# Editing a minibinder against a PknH-like domain

The target is the PknH-like extracellular domain-containing protein from Mycobacterium xenopi.

Target sequence: MPGPNDCLGVLAEMQSSSYRSADVRDVVWESWLDGRSAFAGVVAVDEGVVALPTAAEADALFATFAEQWSRCDGKAATYRDQTYRITDVRVADSVLAATLQTSPSPIARAIGVRVNCLVEVKVPFSADVRSTPDPAPGDPETRAIAIARRMMDKISDLS

Starting binder sequence: PLRVTGKGWHPSLKIILKILRLARERGVDIPDDATVDISSDIDTENDNIDVSEYPIHLRVTSGGVSRDYLLN

This is the structural model for those sequences.
Amino acid sequence: MPGPNDCLGVLAEMQSSSYRSADVRDVVWESWLDGRSAFAGVVAVDEGVVALPTAAEADALFATFAEQWSRCDGKAATYRDQTYRITDVRVADSVLAATLQTSPSPIARAIGVRVNCLVEVKVPFSADVRSTPDPAPGDPETRAIAIARRMMDKISDLS
Amino acid sequence: PLRVTGKGWHPSLKIILKILRLARERGVDIPDDATVDISSDIDTENDNIDVSEYPIHLRVTSGGVSRDYLLN
């Protein structure tokens, strides 16, 4: 089952190939590992920020991602020997979201844009809410969007 | 929960776990509530990379105390 690499940005956060055409200033990320998970390998939440030189460039890239993700909606793709079906792609209030249907449980994805930054979030449906310092209430899809908005708010406060 | 941080493109979970396992092999104490900051030149998009072939700097912070380790 081939998927076009155009859908890689839906499947995996903060990949250099997704930002190849952009003049990226900085990329930072964090992952929260679940439970006794230093060596068990379950990621509870991934969060990251990509900084560009200007807000206009960030807005343009977000629009490009939104169009790219919309073309992936309803499609299946394979990445790192795992098959994903992309569902529920949507954009609202400067947040792009989708759900990855995969085994053993789905993954919620979100990208937000604010000022000169894109924020990327991944929340597995299997994530234990106790694995993050301020877990948002609600289902994983709602949590991914809420986390992205919180990161966007922090960026606004710093600018 | 264990927090792992880094700068640059996001490594796969597989790479992160390889680094943490290497650290354990080298006697690095990583408490369950630590923050581990990873700095390296590893190609984050190659899951088959041998992490033991790269200098890896870890900063492990727990209870407000930070310790630095150089792997490899």
């Amino acid at each position: 089952m081939p998927g076009p690499n155009d859908c890689l940005g839906v499947l995996a956060e903060m990949q250099s190939s997704s930002y190849r055409s952009a003049d990226v200033r900085d990329v930072v990320w964090e992952s929260w590992l679940d439970g006794r998970s230093a060596f068990a390998g379950v990621v509870a939440v991934d969060e990251g920020v990509v900084a560009l030189p200007t807000a206009a460039e960030a807005d343009a890239l977000f629009a490009t991602f939104a169009e790219q993700w919309s073309r992936c909606d309803g499609k299946a793709a394979t990445y790192r020997d795992q098959t994903y079906r992309i569902t529920d792609v949507r954009v609202a209030d400067s947040v792009l979201a989708a759900t990855l249907q995969t085994s053993p449980s789905p993954i919620a994805r979100a990208i937000g844009v604010r000022v000169n930054c894109l924020v990327e979030v991944k929340v597995p449906f299997s994530a234990d809410v106790r694995s993050t310092p301020d877990p948002a209430p609600g289902d994983p899809e709602t949590r991914a969007i809420a986390i992205a908005r919180r990161m966007m708010d922090k960026i606004s406060d710093l600018s | 929960p264990l927090r792992v941080t880094g700068k640059g493109w996001h490594p796969s979970l597989k790479i992160i776990l390889k680094i943490l396992r290497l650290a354990r092999e080298r006697g690095v104490d990583i408490p369950d509530d630590a923050t581990v900051d990873i700095s390296s030149d590893i190609d984050t998009e190659n899951d088959n990379i041998d992490v033991s072939e790269y200098p890896i700097h870890l900063r492990v912070t727990s209870g407000g105390v930070s310790r630095d380790y150089l792997l490899n």

Nothing here was measured experimentally; all structures and binding effects are computational predictions.

## 1. P11V

With P11V, the binder is expected to bind more tightly. Valine keeps the loop proline's contact with target W29, while binder L13, in the adjoining helix, gains packing against target L33, V42 and A44. Replacing the rigid proline may let that helix settle more snugly. This design becomes the template, the basis for further edits and comparisons.

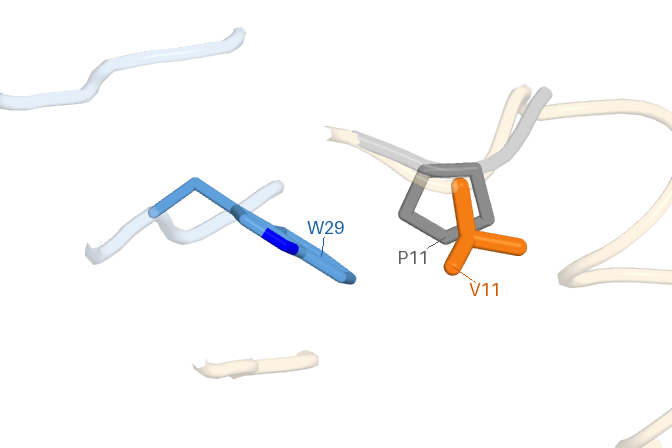
P11V beside target W29, with the old side chain gray, the new one orange and target residues blue. Dashes in these pictures mark polar contacts in a single prediction; the text follows the consensus of the predictions, so the two can differ.

## 2. L17E

In the presence of L17E, predicted binding appears greatly diminished. Both the helix leucine and its replacement touch target V42, but glutamate brings a charge to a nonpolar contact, probably at a cost in lost hydration. The template keeps leucine.

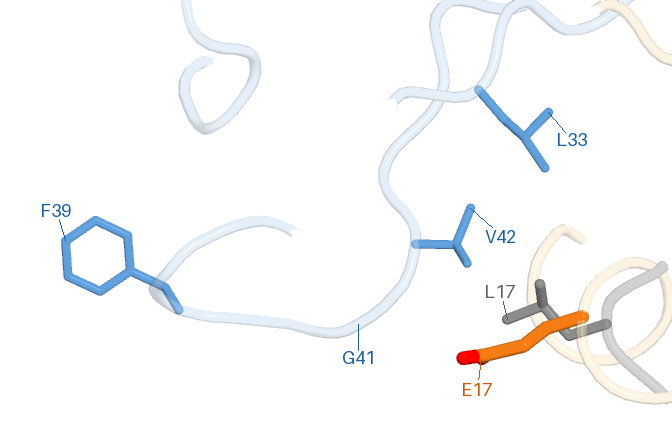
L17E with target L33, F39, G41 and V42.

## 3. L13Q/T44D

The L13Q/T44D variant is predicted to bind much worse and is dropped. Glutamine trades leucine's packing on target L33, V42 and A44 for hydrogen bonds to the V42 and A44 backbone. Loop residue D44 adds a salt bridge to target R80, while binder E45 loses hydrogen bonds to target S16 and S17. Lost hydrophobic packing is a plausible cause, though the edits cannot be judged separately.

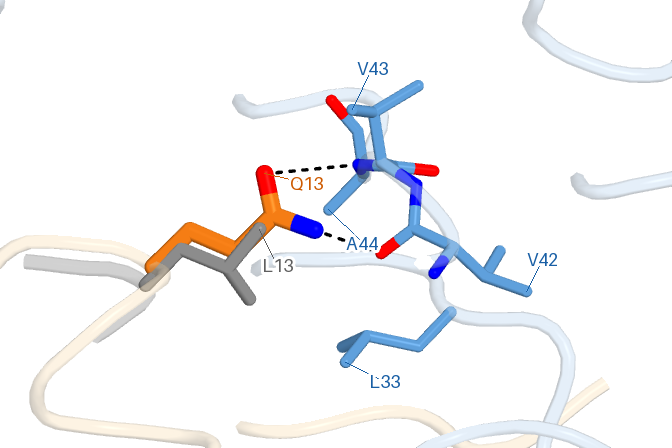
L13Q with target L33, V42, V43 and A44.

## 4. P1T

Given P1T, expected binding is essentially unaltered. At the binder's N-terminus, threonine preserves proline's contacts with target W32 and S131 and hydrogen-bonds to the S131 backbone. Other hydrogen bonds come and go, including the loss of those from binder E45 to target S16, with no net benefit. Proline stays.

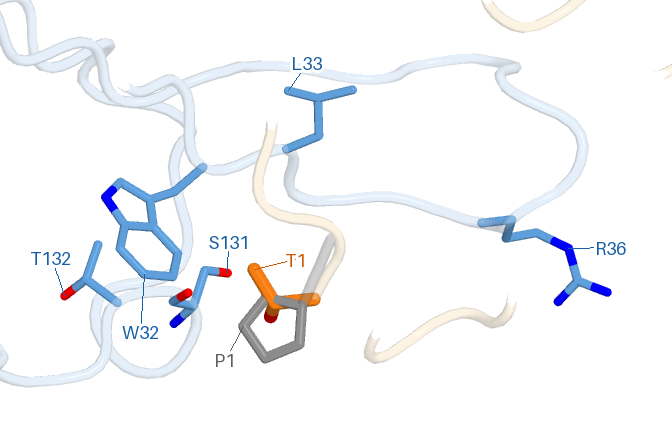
P1T near target W32 and S131.

## 5. V4I

V4I is predicted to be neutral for binding. Like valine, isoleucine is β-branched and suits the binder's first strand. It keeps the packing on target W29 and L33 and the backbone pairing with target S31. The template is unchanged.

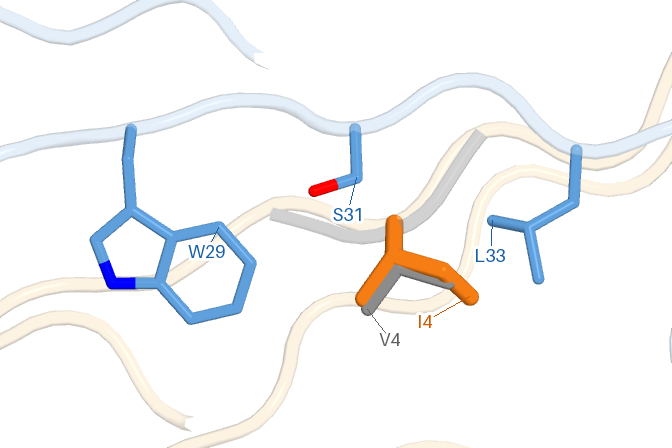
V4I with target W29, S31 and L33.

## 6. I16L/E45K

With I16L/E45K, the binder is expected to bind less tightly. Helix position 16 still touches target W29, but loop position 45 gives up its hydrogen bonds to target S16 and S17 and makes a backbone bond to target R80. Lysine cannot accept hydrogen bonds as a carboxylate does. That may matter, but binder L13 also loses target L33, and either edit could be responsible. Neither is kept.

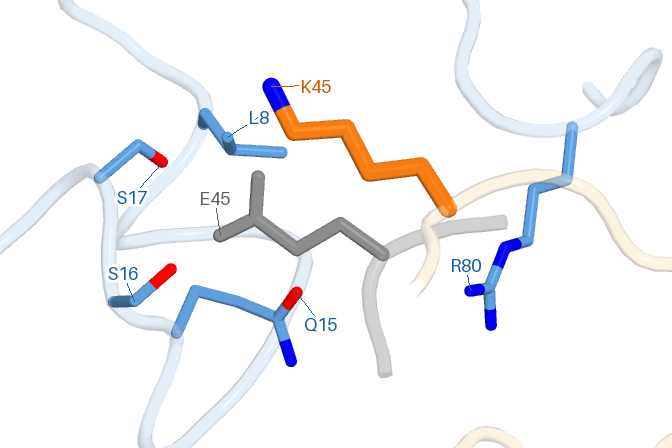
E45K near target Q15, S16, S17 and R80.

## 7. L2R/W9Y

In the presence of L2R/W9Y, modelled binding appears sharply diminished. Arginine keeps the strand's backbone bond to target L33 but packs against target W32 in place of L33. In the loop, the smaller tyrosine retains target Q15, S16, Y19 and V27 but no longer reaches M14 or V24. Both edits remove nonpolar contacts, so both may contribute. The pair is discarded.

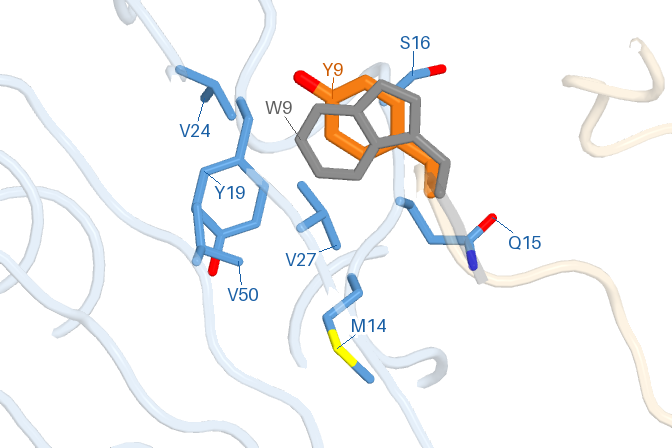
W9Y among target M14, Q15, S16, Y19, V24 and V27.

## 8. P1L

The P1L variant is predicted to bind far worse and is set aside. Leucine adds target L33 and D34 to proline's contacts, yet binder L13 loses target V42 and A44, and binder L17 loses V42. Extra bulk at the terminus may shift the helix, which the smaller threonine apparently avoids.

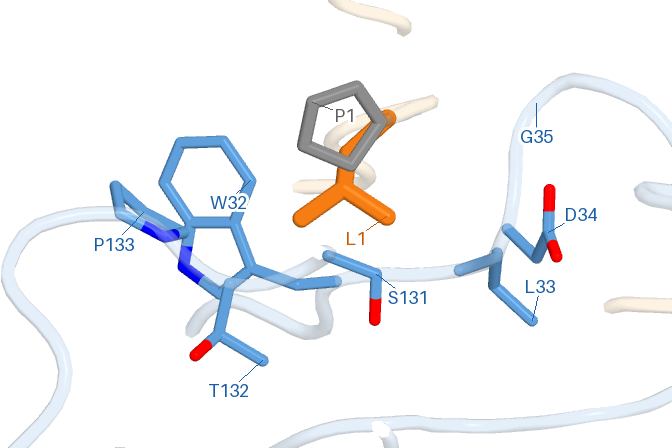
P1L near target W32, L33, D34 and S131.

## 9. R3F/I16M

Given R3F/I16M, expected binding is greatly reduced. On the strand, phenylalanine touches target E30 and W32 but cannot reproduce arginine's salt bridge to E30. In the helix, methionine keeps target W29 and adds S31. The missing charge pair is a likely contributor, although methionine's effect is not isolated. The template stands.

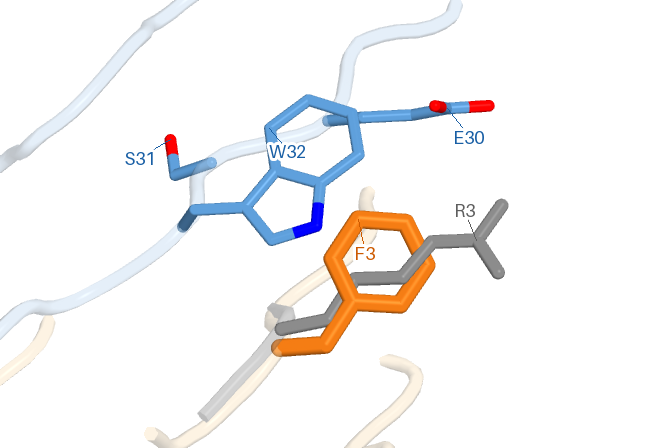
R3F with target E30, S31 and W32.

## 10. V4Y/R24F

V4Y/R24F is predicted to be strongly unfavorable for binding. Tyrosine keeps target W29 and the backbone bond to S31 but loses L33, perhaps because its ring fits poorly where valine sits. Helix position 24 also loses its contact with target F39. The blame cannot be divided here, and both edits are dropped.

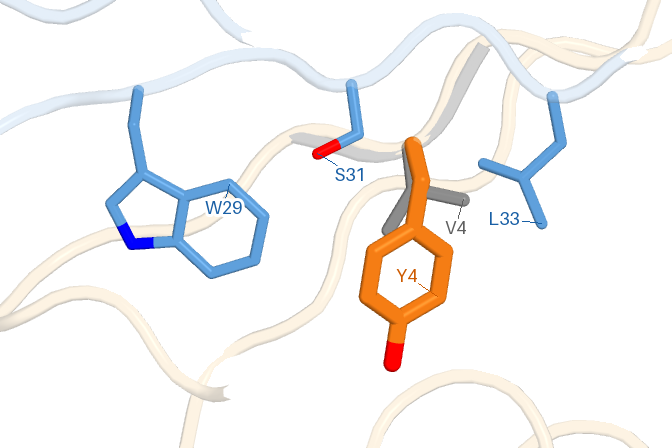
V4Y with target W29, S31 and L33.

## 11. K7R/R24T

With K7R/R24T, the binder is expected to bind more tightly. The template's strand lysine only grazes the target, whereas arginine forms a salt bridge with target D26 and rests against V28. Threonine at 24 gives up target F39 and finds no lasting partner. Arginine's longer reach is the likelier source of the gain, though it is not tested alone. Both edits join P11V in the template.

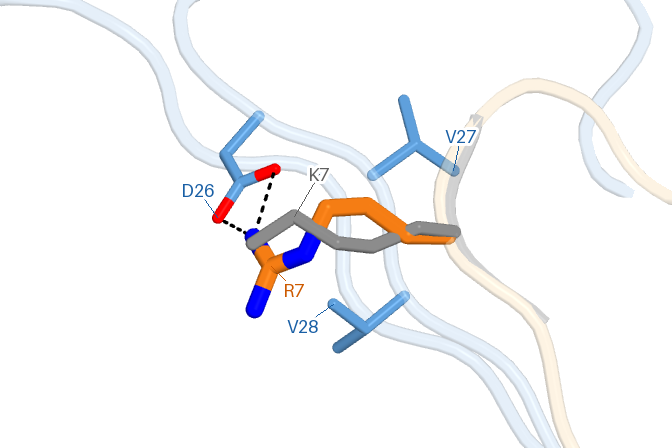
K7R with target D26, V27 and V28.

## 12. L17E

In the presence of L17E, the updated template's predicted binding appears greatly diminished. Glutamate again sits against target V42, and binder W9 loses a backbone hydrogen bond to target W29. The repeated result suggests that this nonpolar site tolerates a negative charge poorly. Leucine stays.

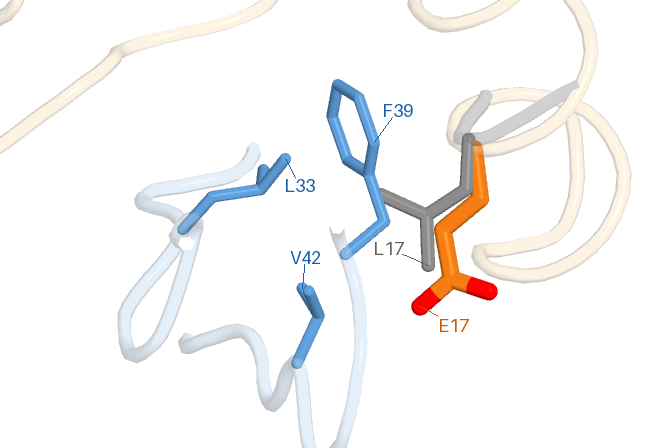
L17E with target L33, F39 and V42.

## 13. H10Y

The H10Y variant is predicted to bind about as well as the template. Tyrosine preserves the loop histidine's packing on target E13, M14 and W29 and its hydrogen bonds to M14 and S31, while exchanging a bond to E13 for one to target D46. Either polar ring seems to suit the site, and histidine is retained.

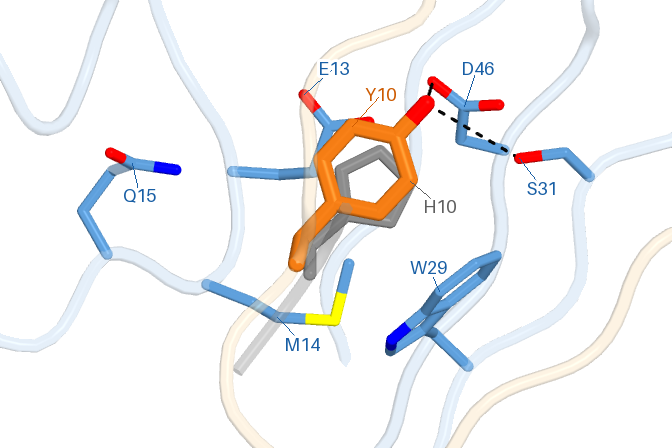
H10Y among target E13, M14, W29, S31 and D46.

## 14. G6F

Given G6F, expected binding is diminished. Phenylalanine keeps the strand's backbone bond to target W29 and adds packing on it, but binder V4 loses W29 and binder H10 loses its bond to target S31. The ring may crowd its neighbors, so glycine's lack of a side chain could be useful. Glycine remains.

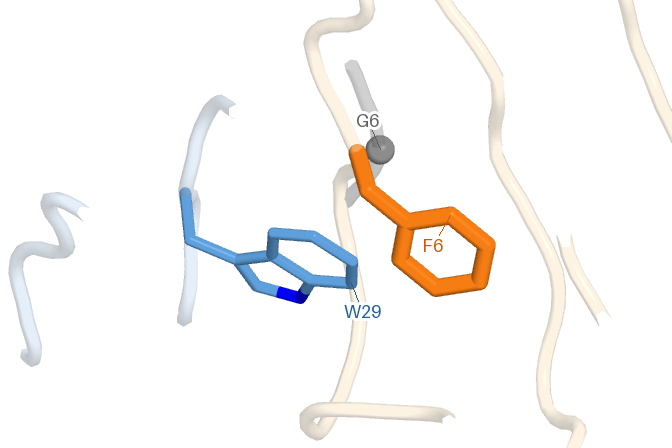
G6F beside target W29.

## 15. L2A

L2A is predicted to be unfavorable for binding and is not kept. Alanine maintains the backbone bond to target L33 but no longer packs against it, and binder L13 loses L33 too. Leucine therefore seems to support a hydrophobic cluster that backbone pairing cannot replace.

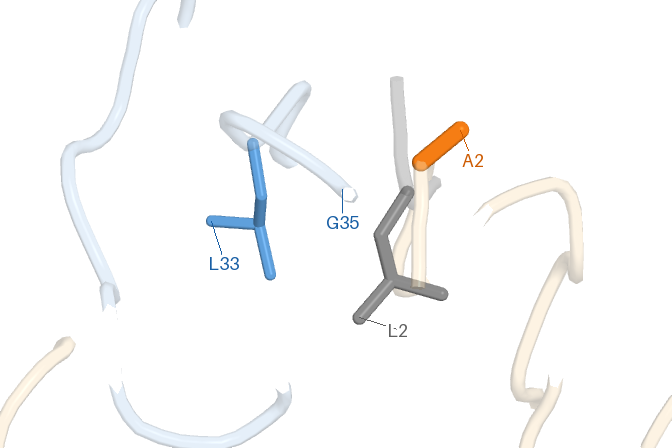
L2A near target L33 and G35.

## 16. W9I

With W9I, the binder is expected to bind much less tightly. Tryptophan spans target M14, Q15, S16, Y19, V24 and V27, whereas isoleucine touches only S16. Backbone bonds from binder position 9 to target W29 and from binder H10 to target M14 also disappear. Hydrophobicity alone seems insufficient without the broad ring, so tryptophan stays.

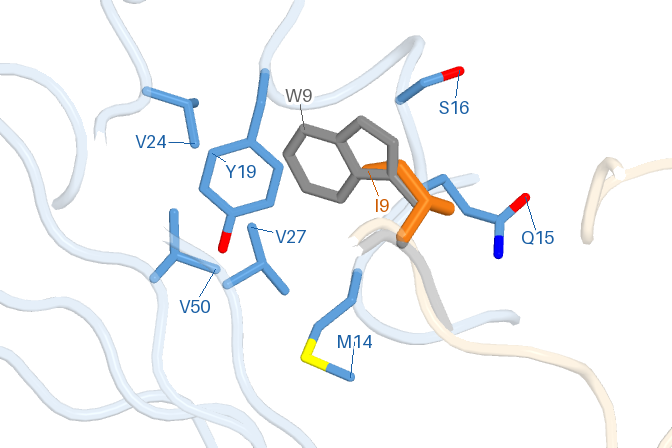
W9I among target M14, Q15, S16, Y19, V24 and V27.

## 17. V4F

In the presence of V4F, predicted binding appears greatly diminished. Phenylalanine keeps valine's contacts with target W29, S31 and L33, although binder L2 loses its packing on L33. The contacts hardly explain so large a drop. Together with the isoleucine and tyrosine designs, it suggests that an aromatic ring is too bulky here. Valine is retained.

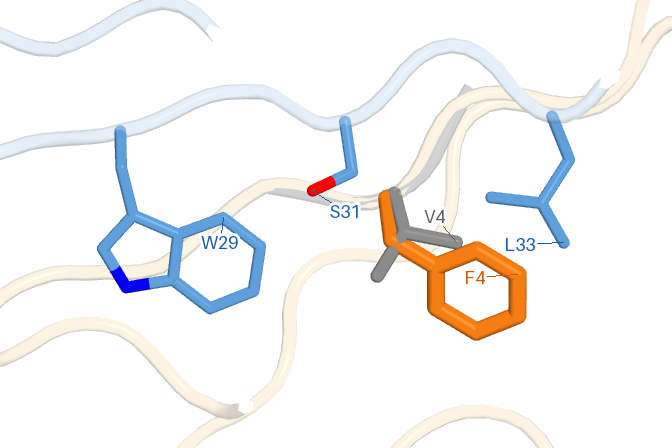
V4F with target W29, S31 and L33.

## 18. H10R/E45D

The H10R/E45D variant is predicted to bind worse and is dropped. Arginine keeps histidine's packing and forms salt bridges with target E13 and D46. The shorter aspartate leaves target Q15, S16 and S17 for Y79 and R80. Those losses may outweigh the new charge pairs, but arginine could carry a cost of its own.

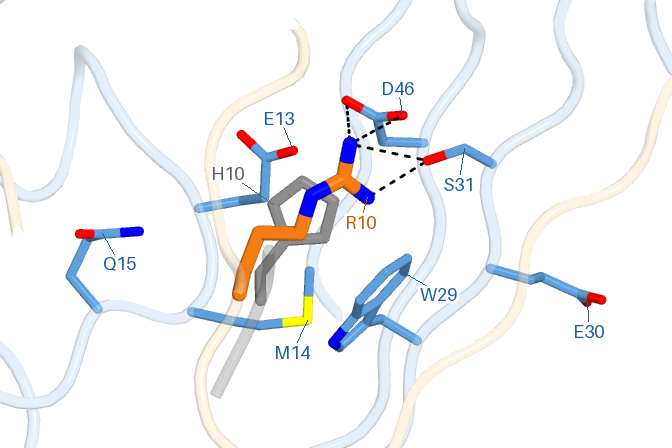
H10R among target E13, M14, W29, S31 and D46.

## 19. L2D

Given L2D, expected binding is greatly reduced, and the edit is discarded. The variant cannot be placed reliably on the target, so its contacts are unknown. Aspartate is charged and a poor strand former, and it probably disrupts leucine's packing and backbone pairing with target L33.

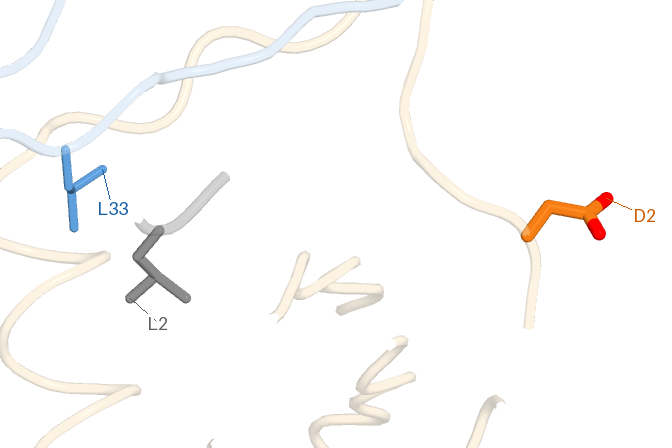
L2D laid onto the template's pose, beside target L33.

## What the predictions favor

The best design overall is design 11, carrying K7R/P11V/R24T. It is predicted to bind better than the starting binder, with a confidently modelled interface.

Final binder sequence: PLRVTGRGWHVSLKIILKILRLATERGVDIPDDATVDISSDIDTENDNIDVSEYPIHLRVTSGGVSRDYLLN

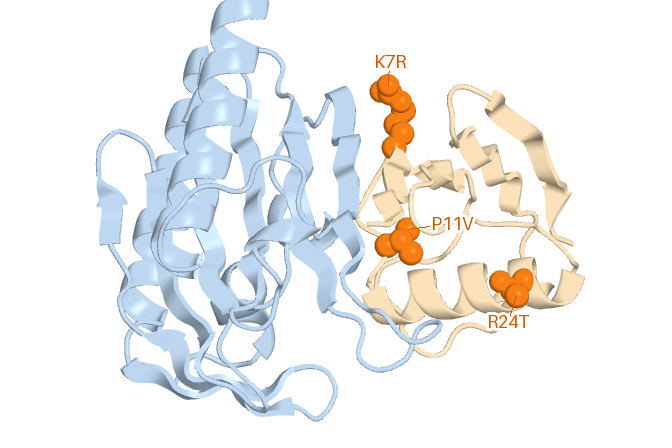
The final complex, with the target pale blue, the binder pale orange and side chains that differ from the start as orange spheres.

The predictions favor a binder strand whose backbone pairs with the target from V27 to L33. Along it, they favor leucine at 2, valine or isoleucine at 4 and glycine at 6. Arginines at 3 and 7 complement target E30 and D26, though neither is tested in isolation. Position 1 accepts proline or threonine.

In the following loop, the favored residues are tryptophan at 9 for the pocket around target Y19, histidine or tyrosine at 10, and valine at 11 against target W29. The helix is best served by nonpolar side chains: L13 and L17 near target V42, and I16 against target W29. Binder E45 and D47 supply polar contacts to target S16/S17 and R80 respectively, with less certain importance. Contact with target F39 from position 24 appears dispensable.

The predictions disfavor negative charge at 2 or 17, smaller side chains at 2 or 9, leucine at 1, and aromatic rings at 4 or 6. Added contacts offer little when they come at the expense of the packing already in place.